# Changing a Minibinder Side Chain by Side Chain on an NTF2-Family Protein

The surface this binder covers is a patch of mixed character on a nuclear transport factor 2 family protein from the bacterial phylum Chloroflexota. The binder is a small helical protein of 93 residues. Every structure and every change in binding described here was computed by a model that scores predicted interfaces; none was measured in a laboratory.

Target sequence: MLYESPFAIVQAWQDAANSQNIDRLIELSAPTIEIVGPRGSGHGHQLLRDWLGRAGLHLTTLRAFAHDNIVVLAQHGVWRSVETGEVAGERNVASRFRVDGQRIVQFARYDNLDIALDEAGLHNSDEIPIPL

Starting binder sequence: MSEEEWLEMFEIWMKADERVKKASDKEAKEVMDELYRKYMKVFDRAEKEGVPVPEDAKEEVEELAEKFIGGGEEEAKRRAKLYLLLLFRLLFF

Modelled complex:
């Protein structure tokens, strides 16, 4: 399947992560994908495999911004124990994605939308509607 | 912190996570104590080697450990699962 926009690819990537679909997540990710967390970063498909299913993270998109191959999402995140259903935490966060072709080459998590937009070089005028 | 140290901390986390899945409360308490010690050793080694360690990261790890490890063995398996998820959010994703 070919996606028509960087946003569509990012939504597919997030849906794969939320649904624990590791094969799809890897398919949508460059082999050299950089993954930037709050305290450090790493690269590659193996890092995604190690991450998926352990974080207990579900991301719901609240607002979206896009320009060229850069997408920023404002999101509500829930970190939940898979084993007990107990919520360990929840908060509004943001993510930045860089897309190349049909794959994500960078995913970065931020605690604050304004920082994500600043680092991405995007502005409020770059906001796009999200489908219901 | 460096990518090498960040990934080392993530591997320590993954091993702790696997141990907690099958742990008793006593074992889960031991896992939490051991994880904290290993993290402090990584931070101490990084500082000795001149590798930048975000000061707030060490402080937040210490604060989280105080909140979750201090309850002894009672309900320690449940606390360990929450502790691991919150560490994951704090440090990795």
């Amino acid at each position: 399947m070919l996606y028509e926009s960087p946003f569509a690819i990012v939504q597919a990537w997030q849906d794969a992560a939320n649904s624990q679909n590791i094969d799809r997540l890897i398919e949508l990710s460059a082999p050299t994908i950089e993954i930037v967390g709050p305290r450090g970063s790493g690269h590659g498909h193996q890092l995604l495999r190690d991450w998926l299913g352990r974080a207990g993270l579900h991301l719901t998109t609240l607002r979206a911004f896009a320009h060229d191959n850069i997408v920023v999402l404002a999101q509500h995140g829930v970190w939940r124990s898979v084993e007990t259903g107990e919520v360990a935490g929840e908060r509004n966060v943001a993510s930045r994605f860089r897309v190349d072709g049909q794959r994500i080459v960078q995913f970065a998590r931020y605690d604050n939308l304004d920082i994500a937009l600043d680092e991405a070089g995007l502005h409020n005028s770059d906001e796009i509607p999200i489908p219901l | 912190m460096s990518e090498e140290e960040w990934l080392e901390m993530f591997e320590i986390w993954m091993k702790a996570d696997e141990r907690v899945k099958k742990a008793s409360d006593k074992e889960a308490k031991e896992v939490m104590d051991e994880l904290y010690r290993k993290y402090m050793k990584v931070f101490d080694r990084a500082e000795k080697e001149g590798v930048p360690v975000p000061e707030d990261a060490k402080e937040e790890v210490e604060e989280l450990a105080e909140k979750f490890i201090g309850g002894g063995e009672e309900e320690a398996k449940r606390r360990a699962k929450l502790y691991l998820l919150l560490l994951f959010r704090l440090l990795f994703f």

The target's patch combines three kinds of chemistry. Positive charge comes from Arg39, Arg54, Arg91 and Arg109, and negative charge from Glu83, Glu86 and Glu90. Greasy and aromatic surface comes from Leu47, Trp51, Leu57, Trp79 and Phe107. In the starting model, the binder's helix 1 lay over target residues from Arg39 to Arg54, its helix 3 faced Arg39, and its helix 4 ran along the strands and loop around Trp79 to Arg91. The binder's last residue, Phe93, sat against Trp51 and Phe107. In each trial below, edits were made to the current lead, which at first was this starting design.

Trial 1. Four edits fell on the binder's helix 4: Leu85Gln, Arg89Met, Leu90Ile and Leu91Ile. Leu85 had rested on target Ala55, Arg80, Ser81 and Ala88. Arg89 had lain against Trp79 but close to Arg91, a like charge. Leu90 and Leu91 had sat near Arg39. Introduced into this binder, the four edits together were predicted to be an improvement for binding, and they became the current lead. Gln85 now hydrogen-bonded to the backbone of Arg54 and Ala55, while Met89 lay over Trp79, Gly89 and Arg91. Relief of the clash between like charges may have helped, but no single edit can be credited.

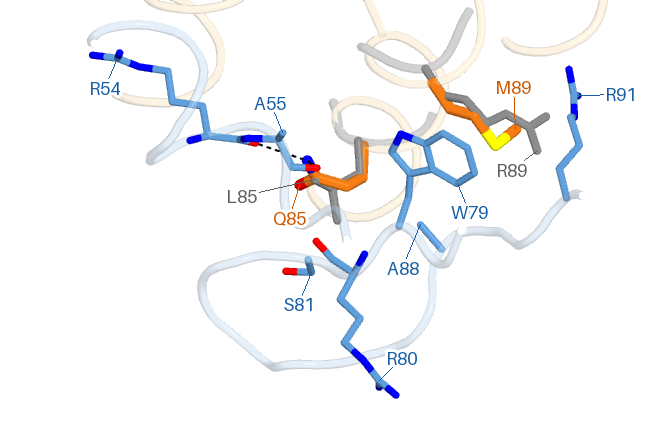
Leu85Gln and Arg89Met with target Arg54, Ala55, Trp79, Arg80, Ser81, Ala88 and Arg91; the old side chains are gray, the new ones orange and the target blue. In every panel, a dashed line is a polar contact in that particular model; the description keeps to bonds found in a majority of the models.

Trial 2. The only edit was Glu18Asp, on the binder's helix 1. In the current lead, Glu18 had no lasting contact with the target, having lost its earlier salt bridge to Arg54. The Glu18Asp variant's engagement with the target likely intensified, and it became the current lead. Asp18 formed a salt bridge with target Arg54, and the neighboring Asp17 formed another. The likely reason is opposite charges meeting at Arg54.

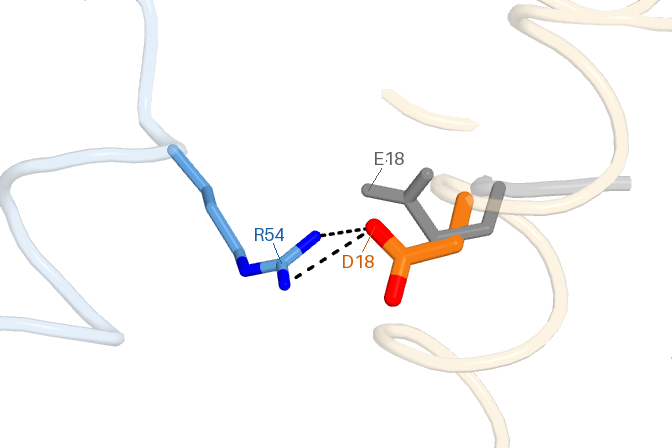
Glu18Asp beside target Arg54.

Trial 3. Two edits were combined: Met14Phe on helix 1 and Ala57Gly on helix 3. Met14 had nestled against target Asp50 and Arg54, and Ala57 against Arg39. The pair was predicted to compromise affinity for the target severely, and the current lead stayed in place. Phe14 still met Asp50 and Arg54, while Gly57 made only faint contact with Arg39. These small changes don't explain so large a predicted loss.

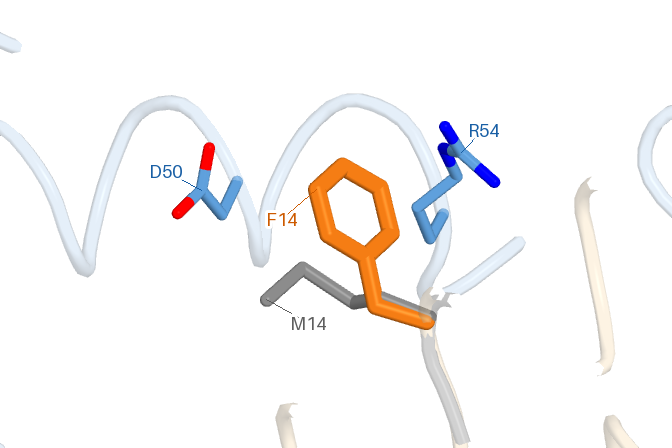
Met14Phe beside target Asp50 and Arg54.

Trial 4. The edits were Glu3Ser and Phe10Leu on helix 1, Ala57Tyr on helix 3 and Phe88Tyr on helix 4. Glu3 had touched target Ser41 and Gly42; Phe10 had covered Leu47, Asp50 and Trp51; Ala57 had met Arg39; and Phe88 had met Trp51 and Ala55. Introduced into this binder, the set was predicted to be a large setback for binding, and it was not carried forward. Tyr88 gained a hydrogen bond to the backbone of Trp51, but Leu10 only grazed the surface Phe10 had covered. Losing that aromatic bulk may have contributed, though the four edits can't be separated.

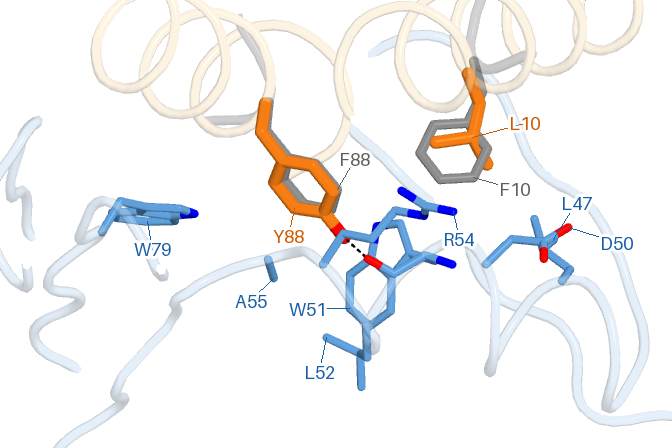
Phe88Tyr and Phe10Leu with target Leu47, Asp50, Trp51, Leu52, Arg54, Ala55 and Trp79.

Trial 5. The edits were Met89Gln on helix 4 and Phe93Glu at the binder's end. Met89 had lain over target Trp79, Gly89 and Arg91. Phe93 had filled a largely greasy pocket lined by Trp51, Leu57, Leu59, Trp79, Val93, Phe107 and Arg109. The double variant's engagement with the target likely faded sharply, so the current lead was kept. Gln89 and Glu93 each kept side-chain contact with Trp79 alone. A charged group probably suits that pocket poorly, though Met89Gln may share the blame.

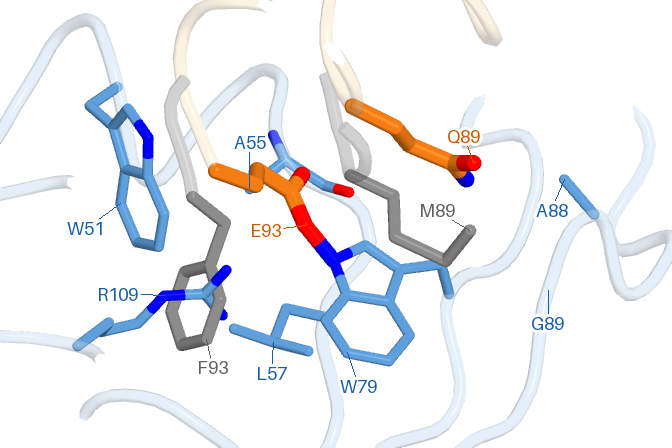
Phe93Glu and Met89Gln with target Trp51, Ala55, Leu57, Trp79, Ala88, Gly89 and Arg109.

Trial 6. Four edits were made: Glu3Asp and Met14Val on helix 1, Phe92His on helix 4 and Phe93Leu at the end. Glu3 had touched target Ser41 and Gly42, Met14 had touched Asp50 and Arg54, and Phe93 had filled its pocket. Phe92 had contributed a backbone hydrogen bond to Trp51. Together the edits were predicted to compromise affinity for the target severely, and they were dropped. Asp3 hydrogen-bonded to Ser41, Val14 kept only Arg54, and His92 kept the backbone bond. Leu93 no longer reached Leu59, Trp79 or Val93 with its side chain, perhaps because it is smaller than phenylalanine.

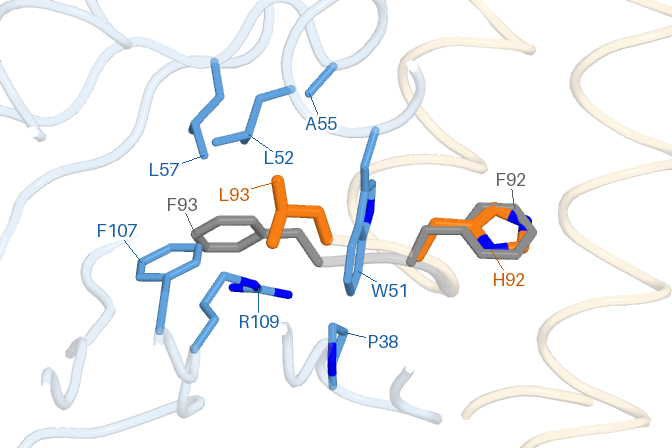
Phe93Leu and Phe92His with target Pro38, Trp51, Leu52, Ala55, Leu57, Phe107 and Arg109.

Trial 7. The edits were Ser24Asp in a loop, and Gln85Leu, Phe88Tyr and Met89Glu on helix 4. Ser24 had no lasting target contact. Gln85 had hydrogen-bonded to the backbone of target Arg54 and Ala55, Phe88 had rested on Trp51 and Ala55, and Met89 on Trp79, Gly89 and Arg91. Introduced into this binder, the set was predicted to be a large setback for binding, and the current lead stood. Glu89 did form a salt bridge with Arg91, and Tyr88 hydrogen-bonded to Trp51. Leu85, being nonpolar, could not replace the hydrogen bonds of Gln85, which may be part of the cost.

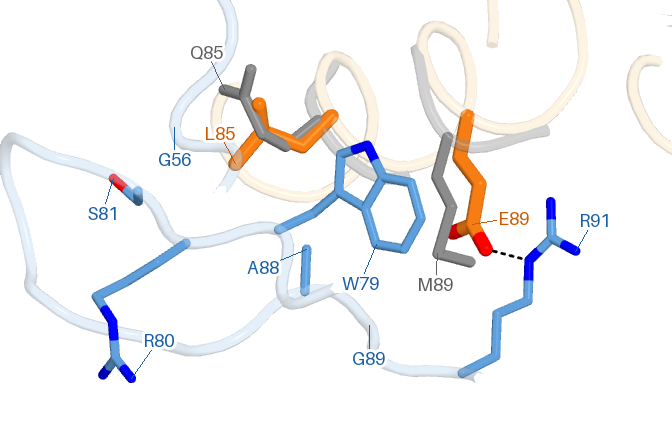
Gln85Leu and Met89Glu with target Gly56, Trp79, Arg80, Ser81, Ala88, Gly89 and Arg91.

Trial 8. The edits were Glu3Gln and Phe10Asn on helix 1, Glu60Asp on helix 3 and Ile91Trp on helix 4. Glu3 had touched target Ser41 and Gly42; Phe10 had covered Leu47, Asp50 and Trp51; Glu60 had held a salt bridge with Arg39; and Ile91 had made slight contact with Arg39. The variant's engagement with the target likely remained steady, and the current lead was retained. Asn10 hydrogen-bonded to Trp51, Asp60 kept the salt bridge, and Trp91 lay more fully on Arg39. These new contacts may have offset the loss of Phe10's broader cover.

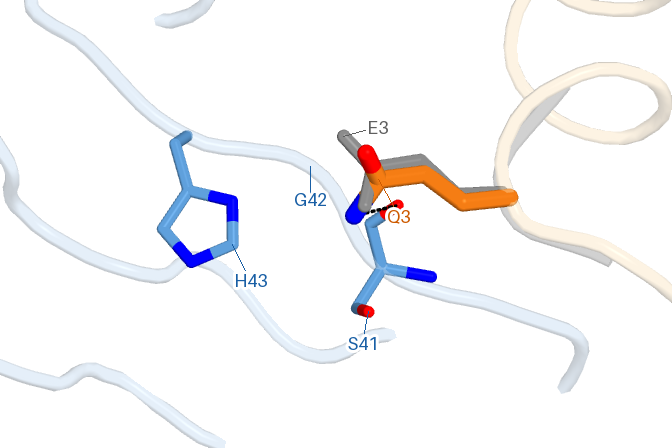
Glu3Gln beside target Ser41, Gly42 and His43.

Trial 9. Glu60Arg, on helix 3, was tested alone. Glu60 had held a salt bridge with target Arg39. The edit was predicted to spare affinity for the target, and the current lead did not change. Arg60 made no lasting contact, as expected for a positive side chain facing another. The salt bridge from position 60 therefore seems to add little to predicted binding.

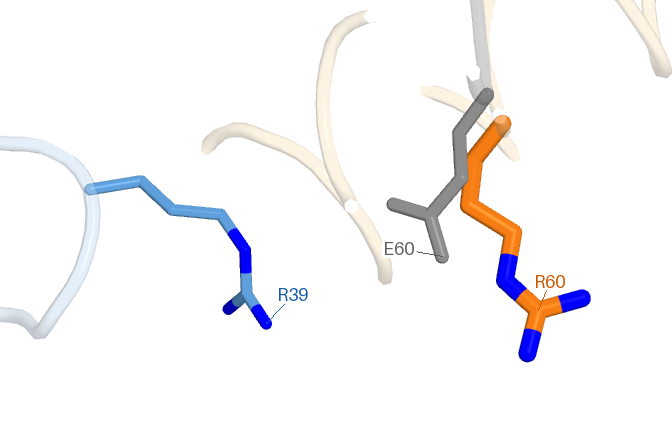
Glu60Arg near target Arg39.

Trial 10. Ile91Phe, near the end of helix 4, was also tested alone. Ile91 had touched target Arg39 only slightly. Introduced into this binder, Ile91Phe was predicted to be a setback for binding, and it was not carried forward. Phe91 actually lay more fully against Arg39, while the backbone hydrogen bonds from Ile90 to Arg39 and from Phe92 to Trp51 disappeared. The contacts leave the cause uncertain.

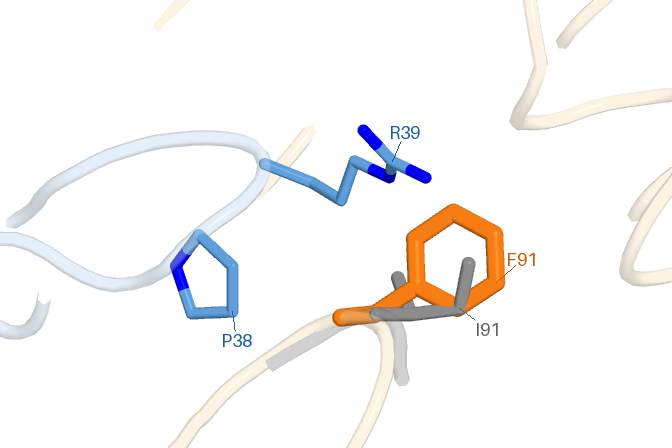
Ile91Phe beside target Pro38 and Arg39.

Trial 11. Two helix 4 edits were combined: Lys81Ser and Phe88Asp. Lys81 had rested against target Glu83, and Phe88 against Trp51 and Ala55. The double variant's engagement with the target likely intensified, and it became the current lead. The binder's Ser81 hydrogen-bonded to the target's own Ser81 and still touched Glu83. Asp88 hydrogen-bonded to both Trp51 and Trp79. These polar bonds probably repaid the lost greasy contact, though the two edits' shares are unknown.

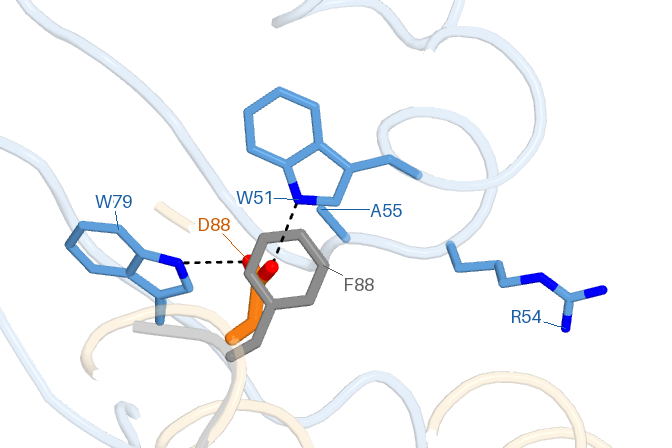
Phe88Asp with target Trp51, Arg54, Ala55 and Trp79.

Trial 12. Leu86Phe and Met89Val were made together on helix 4. Leu86 had rested on target Ala88, and Met89 on Trp79, Gly89, Glu90 and Arg91. The pair was predicted to compromise affinity for the target, and the current lead stayed. Phe86 added contact with Gly89, but Val89 reached only Trp79 and Arg91. Valine's shorter side chain may account for some of the loss.

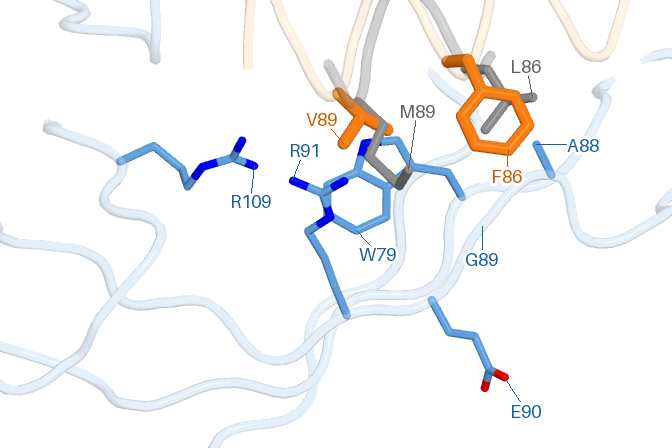
Met89Val and Leu86Phe with target Trp79, Ala88, Gly89, Glu90, Arg91 and Arg109.

Trial 13. The edits were Phe10Leu on helix 1, Val51Ile in a loop, and Met89Arg and Ile91Gly on helix 4. Phe10 had covered target Leu47, Asp50 and Trp51, and Met89 had covered Trp79, Gly89, Glu90 and Arg91. Val51 had no lasting contact, and Ile91 touched Arg39 slightly. Introduced into this binder, the set was predicted to be a large setback for binding, and it was dropped. Leu10 kept only Leu47, and the side chain of Arg89 only Trp79. Placing positive charge near Arg91 again may have hurt, among other changes.

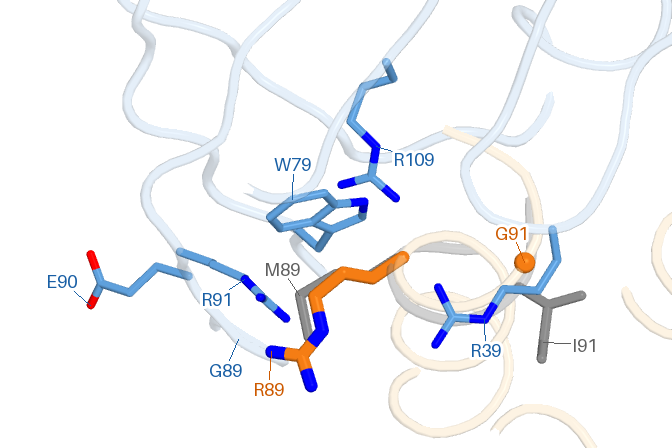
Met89Arg and Ile91Gly with target Arg39, Trp79, Gly89, Glu90, Arg91 and Arg109.

Trial 14. The edits were Trp6His and Phe10Val on helix 1, Glu60Asp on helix 3 and Met89Lys on helix 4. Trp6 had covered target Gly40, Ser41 and Leu47; Phe10 had covered Leu47, Asp50 and Trp51; Glu60 had paired with Arg39; and Met89 had spanned Trp79 to Arg91. The variant's engagement with the target likely faded sharply, and the current lead was kept. The model gave no trustworthy placement for this variant, so there are no new contacts from which to draw a reason.

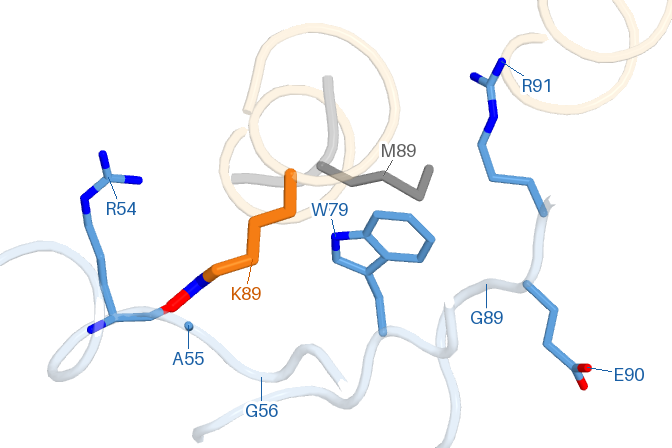
Met89Lys with target Arg54, Ala55, Gly56, Trp79, Gly89, Glu90 and Arg91.

Trial 15. Leu82Asp and Asp88Tyr were combined on helix 4. Leu82 had rested on target Ser81, Glu86 and Ala88, and Asp88 had hydrogen-bonded to Trp51 and Trp79. The pair was predicted to compromise affinity for the target severely, and it was not carried forward. Asp82 kept only Ala88, while Tyr88 hydrogen-bonded to Trp51 but no longer to Trp79. A negative charge at position 82, near Glu86, is one plausible problem.

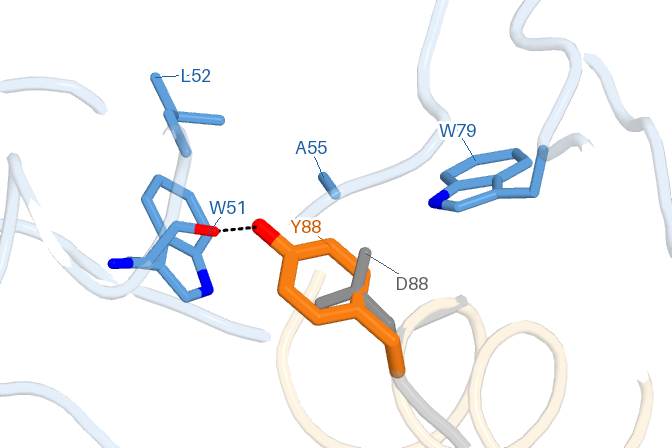
Asp88Tyr with target Trp51, Leu52, Ala55 and Trp79.

Trial 16. Trp6Phe on helix 1 was paired with Leu82Arg on helix 4. Trp6 had covered target Gly40, Ser41 and Leu47, and Leu82 had rested on Ser81, Glu86 and Ala88. Introduced into this binder, the pair was predicted to be a neutral change for binding, so the current lead was retained. Phe6 met Arg39, Gly40 and Ser41 but lost Leu47, and Arg82 made only light contact with its old neighbors. Phe6 remains aromatic, which may be why so much of its contact survived.

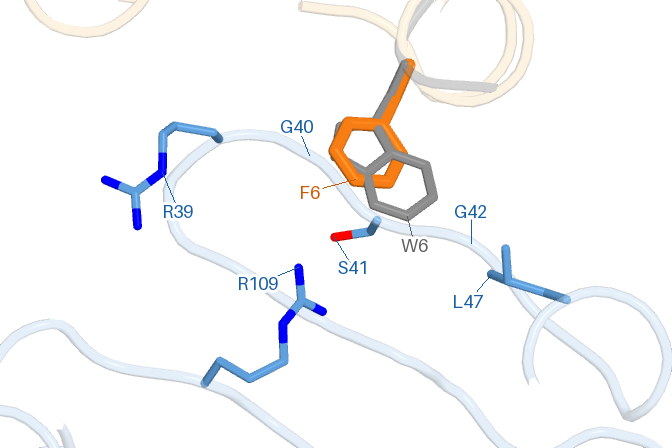
Trp6Phe with target Arg39, Gly40, Ser41, Gly42, Leu47 and Arg109.

The best design overall was the lead set in Trial 11, which carries the edits of Trials 1, 2 and 11. It was predicted to bind far better than the starting design.

Final binder sequence: MSEEEWLEMFEIWMKADDRVKKASDKEAKEVMDELYRKYMKVFDRAEKEGVPVPEDAKEEVEELAEKFIGGGEEEAKRRASLYLQLLDMIIFF

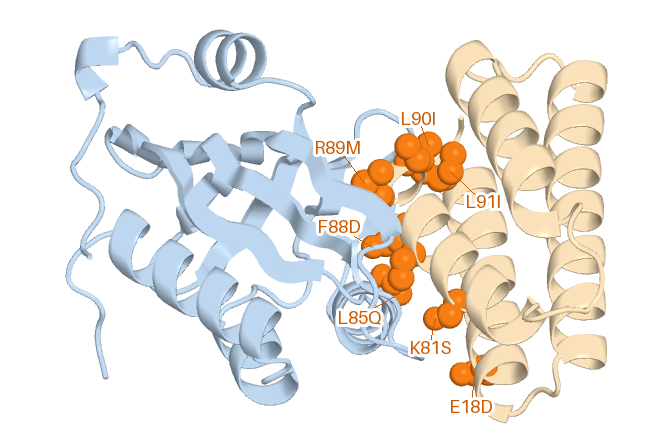
The whole final complex, with the target pale blue, the binder pale orange and the side chains that differ from the start shown as orange spheres.

What this target wants from a binder, as far as the predictions show, is a greasy anchor, well-placed polar groups and charges that match. The anchor is Phe93, in the pocket around target Trp51, Leu57 and Phe107; both sets of edits that replaced it fared much worse. At position 89, beside Trp79 and Arg91, the predictions favor methionine. Every set that replaced it lost ground, whether the newcomer was polar, charged or a shorter valine, though never as a lone edit.

Polar groups look useful on helix 4: Gln85 facing backbone near target Arg54 to Gly56, Ser81 facing target Ser81, and Asp88 between Trp51 and Trp79. Tyrosine at position 88 appeared only in sets that did much worse. On helix 1, Asp18 facing Arg54 has the clearest support, because it was tested alone. Large aromatic residues at positions 6 and 10 cover Ser41, Leu47 and Trp51 well, but Phe6 and Asn10 each appeared in a neutral set, so neither original residue is proven essential.

Position 60 seems tolerant, even of a reversed charge. Position 91 is better left as isoleucine than changed to phenylalanine, although tryptophan appeared in a neutral set. The predictions advise against positive charge near Arg91, negative charge near Glu86 and charge in the Phe93 pocket. They also warn that an added contact, such as the one Phe91 made with Arg39, does not guarantee stronger predicted binding.